Scientist: The target is acyl-[acyl-carrier-protein]--UDP-N-acetylglucosamine O-acyltransferase from Pseudomonas paraeruginosa.

Target sequence: MSLIDPRAIIDPSARLAADVQVGPWSIVGAEVEIGEGTVIGPHVVLKGPTKIGKHNRIYQFSSVGEDTPDLKYKGEPTRLVIGDHNVIREGVTIHRGTVQDRAETTIGDHNLIMAYAHIGHDSVIGNHCILVNNTALAGHVHVDDWAILSGYTLVHQYCRIGAHSFSGMGSAIGKDVPAYVTVFGNPAEARSMNFEGMRRRGFSSEAIHALRRAYKVVYRQGHTVEEALAELAESAAQFPEVAVFRDSIQSATRGITR

Starting minibinder sequence: GRDRDRDRDRERNERYRRMFNALFDYLEEELNEVGEKKNFDPKLFKKLKDMIYYSKKDVNEFDDFEPADVKELRVEFRIALKMLKKLKQ

Predicted starting complex, target first:
């Protein structure tokens, strides 16, 4: 009953909690830390500096913590940090950060990252996100809590994907996606809001009504962004959910998806 | 041309508004009858009451019924109807 298969290669400097499991033919490189309860499948390559928290499951053929191919990277010991309770399915690639940004790629807790997804350097994934098969994040992408990126979604570098947002299968996202907004297409366009997600999360009917009105202010009434943000100020003061939506628009650096 | 298109849009929107008001008015009437009997799940009752109230506000505040608006209102009616049936059990 060996928790670490004898065919795995574990660098002497790697630090694994006592109950960590590692499947055959996996490589755990130098400066990799792995927290309790985490299970590493077979044929996984982990490279450091990388910290992996507790109760994660990492499936075969994943490459986690590799150097970014970004030409500005000069060998610096940049990091990858993965939180707790994540499921990283087979064939996923995750690159470390660069000194030109945060020097760190970060993945929070309770995320499902499905087969063959790519997470580019300096990306930040929050909590409870779902990245479906073959989703690819270019560098510097931020994915906020509860966002769902459906299969084959492509996200341009520096885009921010707002909390509770949804992208349809095959979407090509070139601008920021505000919180709660649903987007589809290549290029991606805003279609509506993620009302089903709001209901699943127990949002009150009053809050959903307020968000629906906020969406129409931004997308249907001919306002500039500045005019829409001003129009939303009172509602945002009353409803935290609207404040999240408004803030996601206000902080947008690549413009918002329309 | 354009005046005729605007009139057609206005008429279509008013038909949707009348239809959805009738649907949610029906639910509201049924819910009131449940409330008179005092043997109901109070949490579910309030949730349905709030859903009906805000759906009607949406219906009456829309200047235009985009396809997504119509689709979502149909979903909300369907959910509300299921909740009403559960309250009557």
């Amino acid at each position: 009953m060996s928790l670490i298969d004898p065919r795995a290669i574990i660098d002497p400097s790697a630090r694994l909690a006592a109950d960590v499991q590692v499947g055959p033919w996996s490589i755990v490189g130098a400066e990799v830390e792995i927290g309790e309860g985490t299970v590493i499948g077979p044929h996984v390559v982990l490279k450091g500096p990388t910290k992996i928290g507790k109760h994660n499951r990492i499936y075969q053929f994943s490459s986690v913590g590799e150097d970014t191919p970004d030409l500005k990277y000069k060998g610096e010991p940049t990091r990858l940090v993965i939180g707790d309770h994540n499921v990283i399915r087979e064939g996923v690639t995750i690159h470390r950060g660069t000194v030109q940004d945060r020097a760190e790629t970060t993945i929070g807790d309770h995320n499902l990252i499905m087969a063959y997804a790519h997470i580019g350097h300096d990306s930040v994934i929050g909590n409870h996100c779902i990245l479906v098969n073959n989703t690819a994040l270019a560098g510097h992408v931020h994915v906020d809590d509860w966002a769902i990126l459906s299969g084959y979604t492509l996200v341009h570098q520096y885009c921010r994907i707002g909390a509770h947002s949804f992208s349809g299968m095959g979407s090509a996202i070139g601008k920021d996606v505000p919180a709660y907004v649903t987007v589809f297409g290549n290029p991606a366009e805003a279609r509506s809001m993620n009302f089903e997600g709001m209901r699943r999360r127990g949002f009150s009917s009053e809050a959903i009504h307020a968000l629906r009105r906020a969406y129409k202010v931004v997308y249907r009434q001919g306002h500039t962004v500045e005019e829409a943000l001003a129009e939303l100020a009172e509602s945002a003061a009353q409803f935290p959910e609207v404040a999240v939506f408004r803030d996601s628009i206000q902080s947008a650096t690549r413009g918002i998806t329309r | 041309g354009r005046d005729r298109d605007r009139d057609r849009d206005r008429e279509r929107n008013e038909r949707y508004r009348r239809m959805f008001n009738a649907l949610f008015d029906y639910l509201e009437e049924e819910l009131n009858e449940v409330g008179e009997k005092k043997n109901f799940d109070p949490k579910l009752f309030k949730k349905l009451k709030d859903m009906i109230y805000y759906s009607k506000k949406d219906v009456n505040e829309f200047d235009d019924f985009e396809p997504a608006d119509v689709k979502e209102l149909r979903v909300e009616f369907r959910i509300a109807l299921k909740m009403l049936k559960k309250l009557k059990q």

All structures and binding effects discussed here are computed predictions, not laboratory measurements.

Assume M51A is introduced into the binder. Is binding predicted to drop?

Colleague: Yes, it's predicted to drop sharply. M51, in the binder's second helix, only grazes target S205, yet the alanine mutant has no reliable bound arrangement. That faint contact doesn't explain so large a loss. The starting design remains the current lead.

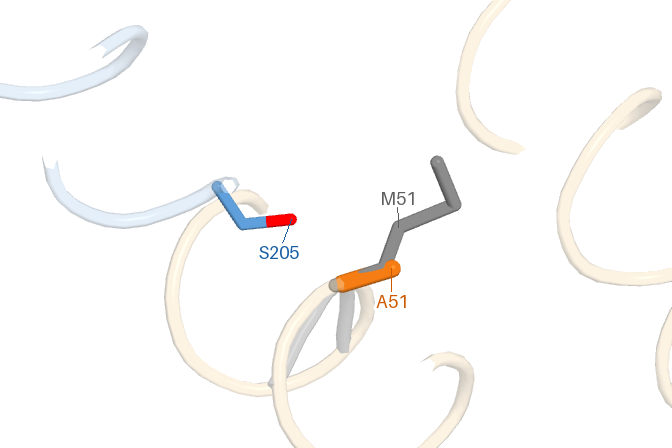
M51A overlaid on the earlier design's pose, with the old side chain gray, the new one orange and target S205 blue. Dashes in these pictures mark polar contacts in a single prediction; the description keeps to bonds found in a majority of the models.

Scientist: Does E72I weaken or strengthen the binder's grip?

Colleague: It greatly weakens the predicted grip. E72, in the binder's third helix, rests against target F195 and forms a salt bridge with target R199. With isoleucine, the binder can't be placed with confidence. A branched, nonpolar side chain probably suits this partly polar spot poorly, so glutamate stays.

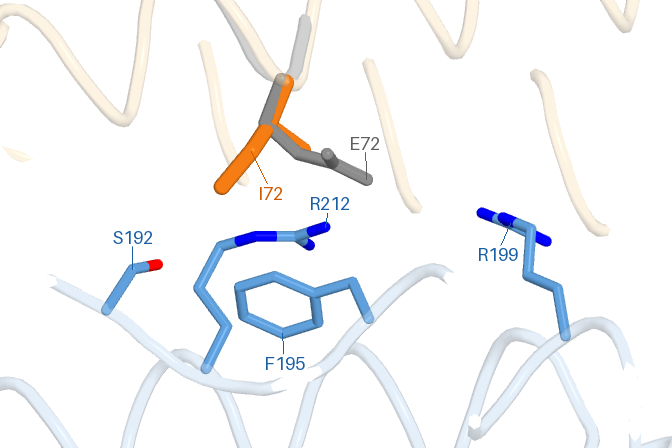
E72I beside target S192, F195, R199 and R212.

Scientist: What's the binding outcome of F62D?

Colleague: A predicted improvement. In the loop after the binder's second helix, phenylalanine lies against target R212 and K216. Aspartate still touches K216 and forms salt bridges with target R212, R213 and K216. Nearby, binder D69 gains bridges to target R212 and R220, while binder E76 loses its bridge to R212. This positive patch seems to prefer a complementary charge to an aromatic ring. The F62D mutant becomes the current lead.

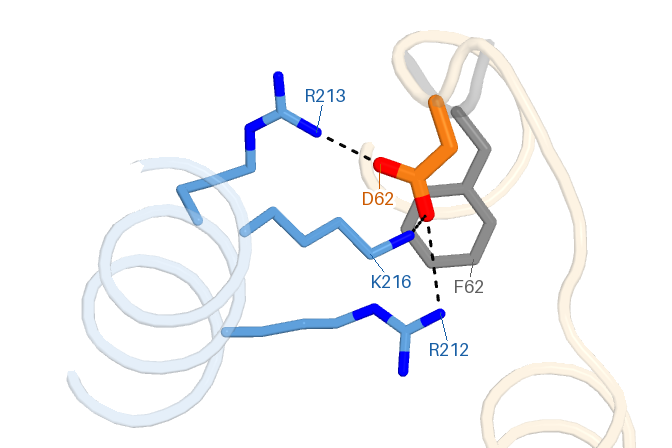
F62D with target R212, R213 and K216.

Scientist: Suppose E76A is added to that lead. Is binding expected to fall?

Colleague: Yes, it's expected to fall. The glutamate, in the binder's third helix, makes a salt bridge with target R199, which alanine hardly reaches. Losing that charge pair is the likely cost, and E76 is retained.

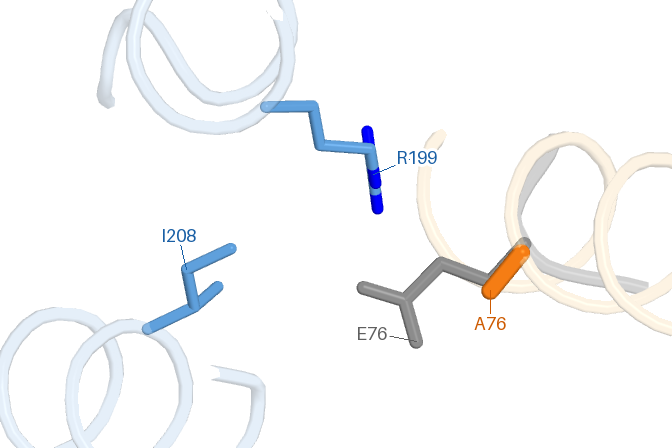
E76A near target R199 and I208.

Scientist: Does D58E loosen or tighten the hold on the target?

Colleague: Neither, the predicted hold is essentially unchanged. From the binder's second helix, D58 sits against target H209 and R212, hydrogen bonding to the histidine and pairing with the arginine's charge. The longer glutamate gives up H209, keeps R212 and adds salt bridges to target R213 and K216. The gains and losses may cancel. The current lead keeps D58.

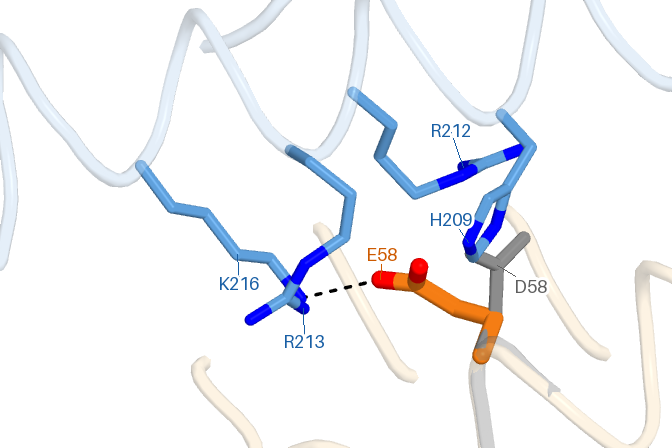
D58E among target H209, R212, R213 and K216.

Scientist: What does K57P do to binding?

Colleague: It brings a large predicted reduction. Binder K57 leans on target H209, whereas the proline mutant yields no dependable model of the complex. Proline lacks the backbone hydrogen that helical bonding needs, so it may distort the second helix as well as remove the contact. It isn't carried forward.

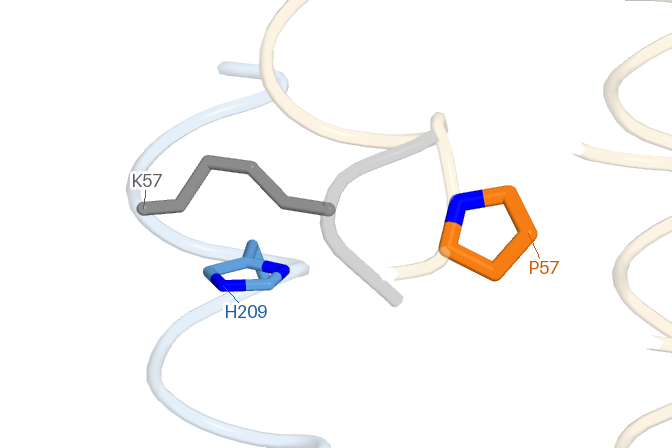
K57P next to target H209.

Scientist: Assume E61R, E66N and E72R go in together. Is binding predicted to drop?

Colleague: Yes, predicted to drop steeply. In the current lead, second-helix E61 brushes target H209 and R213, loop residue E66 lies against target R220, and E72 engages target F195 and R199. The mutant has no convincing placement. Removing acids and adding arginines opposite a positive surface plausibly causes repulsion, though no single mutation can be blamed. None is kept.

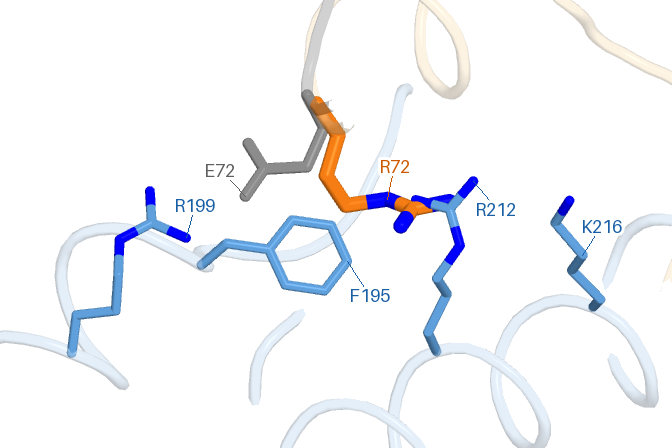
E72R, from the combined mutant overlaid on the earlier pose, with target F195, R199, R212 and K216.

Scientist: Is the grip weaker or stronger with I79W?

Colleague: Weaker, by prediction. Isoleucine and tryptophan both rest on target R199 from the binder's third helix, so the contacts don't account for the difference. The bulky ring may be harder to accommodate. I79 stays.

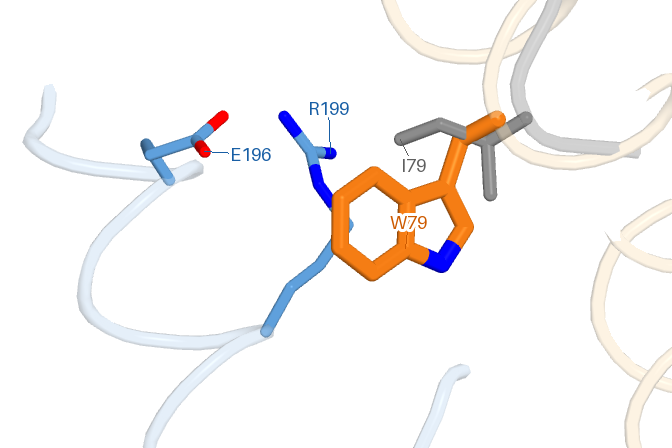
I79W alongside target E196 and R199.

Scientist: What's the outcome for K57N?

Colleague: A large reduction in predicted binding. Asparagine loses the lysine's packing against target H209 and only skims target R213. Binder D58 gains a salt bridge to R213 and binder E76 a hydrogen bond to H209, but these don't compensate. Asparagine is short and, like proline, a poor helix former, so reach, helix stability or both may matter. The current lead is unchanged.

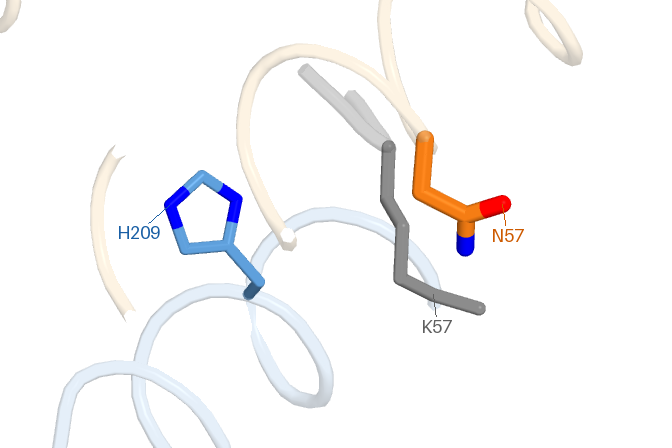
K57N with target H209.

Scientist: Suppose E72D is introduced. Is binding predicted to decline?

Colleague: No, it's predicted to rise. The shorter acid stays against target F195 and trades the salt bridge with target R199 for a hydrogen bond to target S192. Binder M51 now meets R199, and binder V75 meets target E196. Meanwhile, binder Y54 loses its hydrogen bond to target E206, and binder D62 its packing against target K216.

So the bridge from position 72 is dispensable, and a short polar group may let the binder settle more favorably. E72D joins F62D in the current lead.

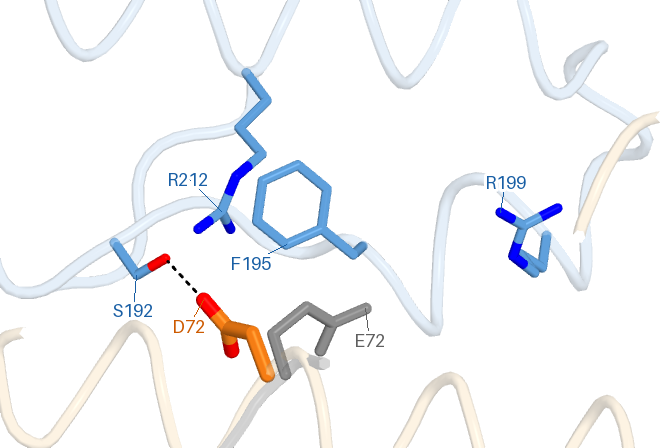
E72D surrounded by target S192, F195, R199 and R212.

Scientist: Does K57L weaken or strengthen the grip?

Colleague: Neither, the computed grip is about the same. Leucine lies against target H209 as lysine does, and binder D62 regains its packing with target K216. Set beside proline and asparagine, this suggests that position 57 needs a helix-friendly side chain with enough hydrocarbon to meet the histidine, and that charge is optional. With no clear gain, K57 stays.

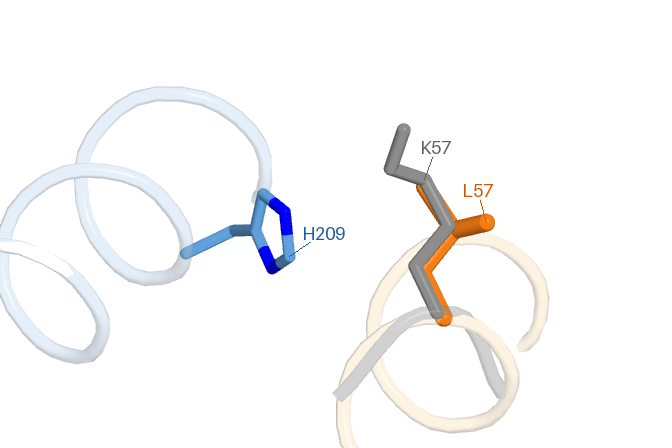
K57L beside target H209.

Scientist: What's the binding outcome of E76A now that the lead carries E72D?

Colleague: A large predicted reduction. Binder E76 again pairs with target R199 before the change, but this time the alanine mutant has no trustworthy bound structure. With position 72 no longer bridging to R199, the design may depend more heavily on E76, which would explain the steeper cost. The glutamate is kept.

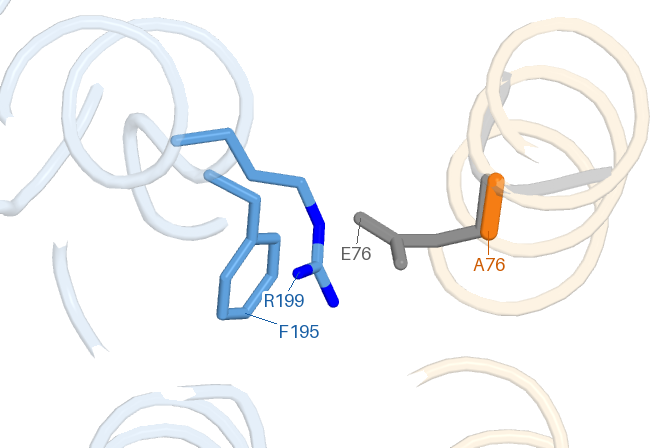
E76A superimposed on the earlier design's pose, with target F195 and R199.

Scientist: Assume L23M, F65M and L73Y are made together. Is binding predicted to drop?

Colleague: No, it's predicted to stay about level. Binder positions 23, in the first helix, and 65, in the loop, have no lasting contact with the target before or after. In the third helix, tyrosine reaches target R212, where L73 has no consistent partner. Binder E66 gains a salt bridge to target R220, while binder D62 loses its bridge to target R213. These shifts may offset one another, and the current lead stands.

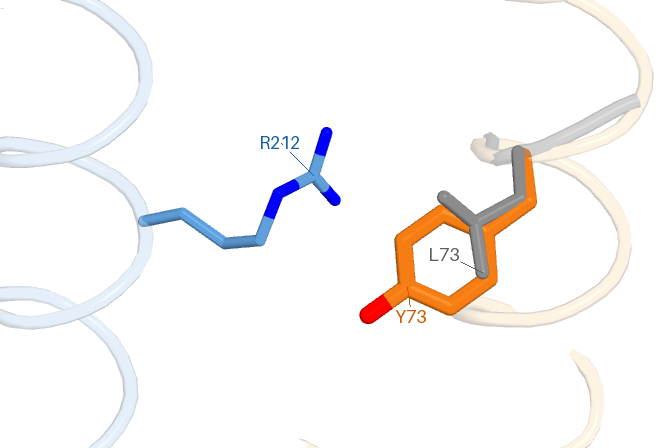
L73Y, from the mutant that includes F65M, with target R212.

Scientist: Do L23M, Y53K and L73Y together weaken or strengthen the hold?

Colleague: They strengthen the predicted hold. Binder Y73 again settles against target R212, while positions 23 and 53, the latter in the second helix, make no persistent target contact with either their old or new side chains. Binder D58 and E61 gain packing against target R213, and loop residue D64 gains a salt bridge to target R220. Binder I79 loses touch with target R199.

Compared with the previous mutant, this one has K53 and retains F65. Either could explain the difference, perhaps indirectly, so no mutation earns the credit alone. All three are carried forward.

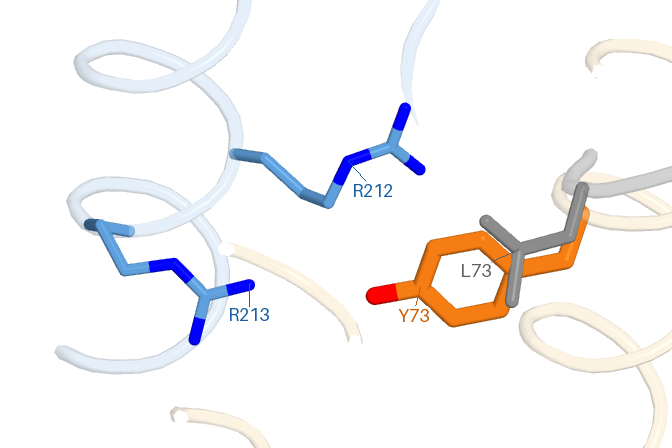
L73Y, from the mutant that includes Y53K, with target R212 and R213.

Scientist: Which design comes out best overall?

Colleague: That last mutant, carrying L23M, Y53K, F62D, E72D and L73Y. Its predicted binding is far better than the starting design's, and its interface is modelled with confidence.

Final sequence: GRDRDRDRDRERNERYRRMFNAMFDYLEEELNEVGEKKNFDPKLFKKLKDMIKYSKKDVNEDDDFEPADVKDYRVEFRIALKMLKKLKQ

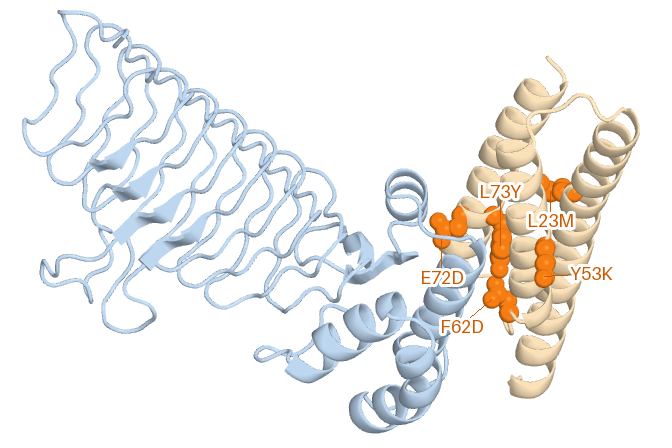
The whole final complex, with the target pale blue, the binder pale orange and side chains that differ from the start as orange spheres.

Scientist: What does this target want from a binder?

Colleague: The predictions favor acids facing its positive helical surface. Binder D58, E61, D62, D64 and D69 collectively pair with target R212, R213, K216 and R220, while binder E76 holds target R199. At binder position 58 either acid serves, but at 72 the shorter aspartate is preferred, meeting target S192 and F195.

Around those charges, the favored design packs binder Y54 against target S205, E206 and H209, binder M51 against target R199, binder Y73 against target R212, and binder V75 against target E196. Binder position 57 accepts lysine or leucine against target H209.

In the binder, the predictions argue against trimming 51 or 76 to alanine, putting proline or asparagine at 57, using isoleucine at 72 or tryptophan at 79, and replacing several interface acids with neutral or positive side chains.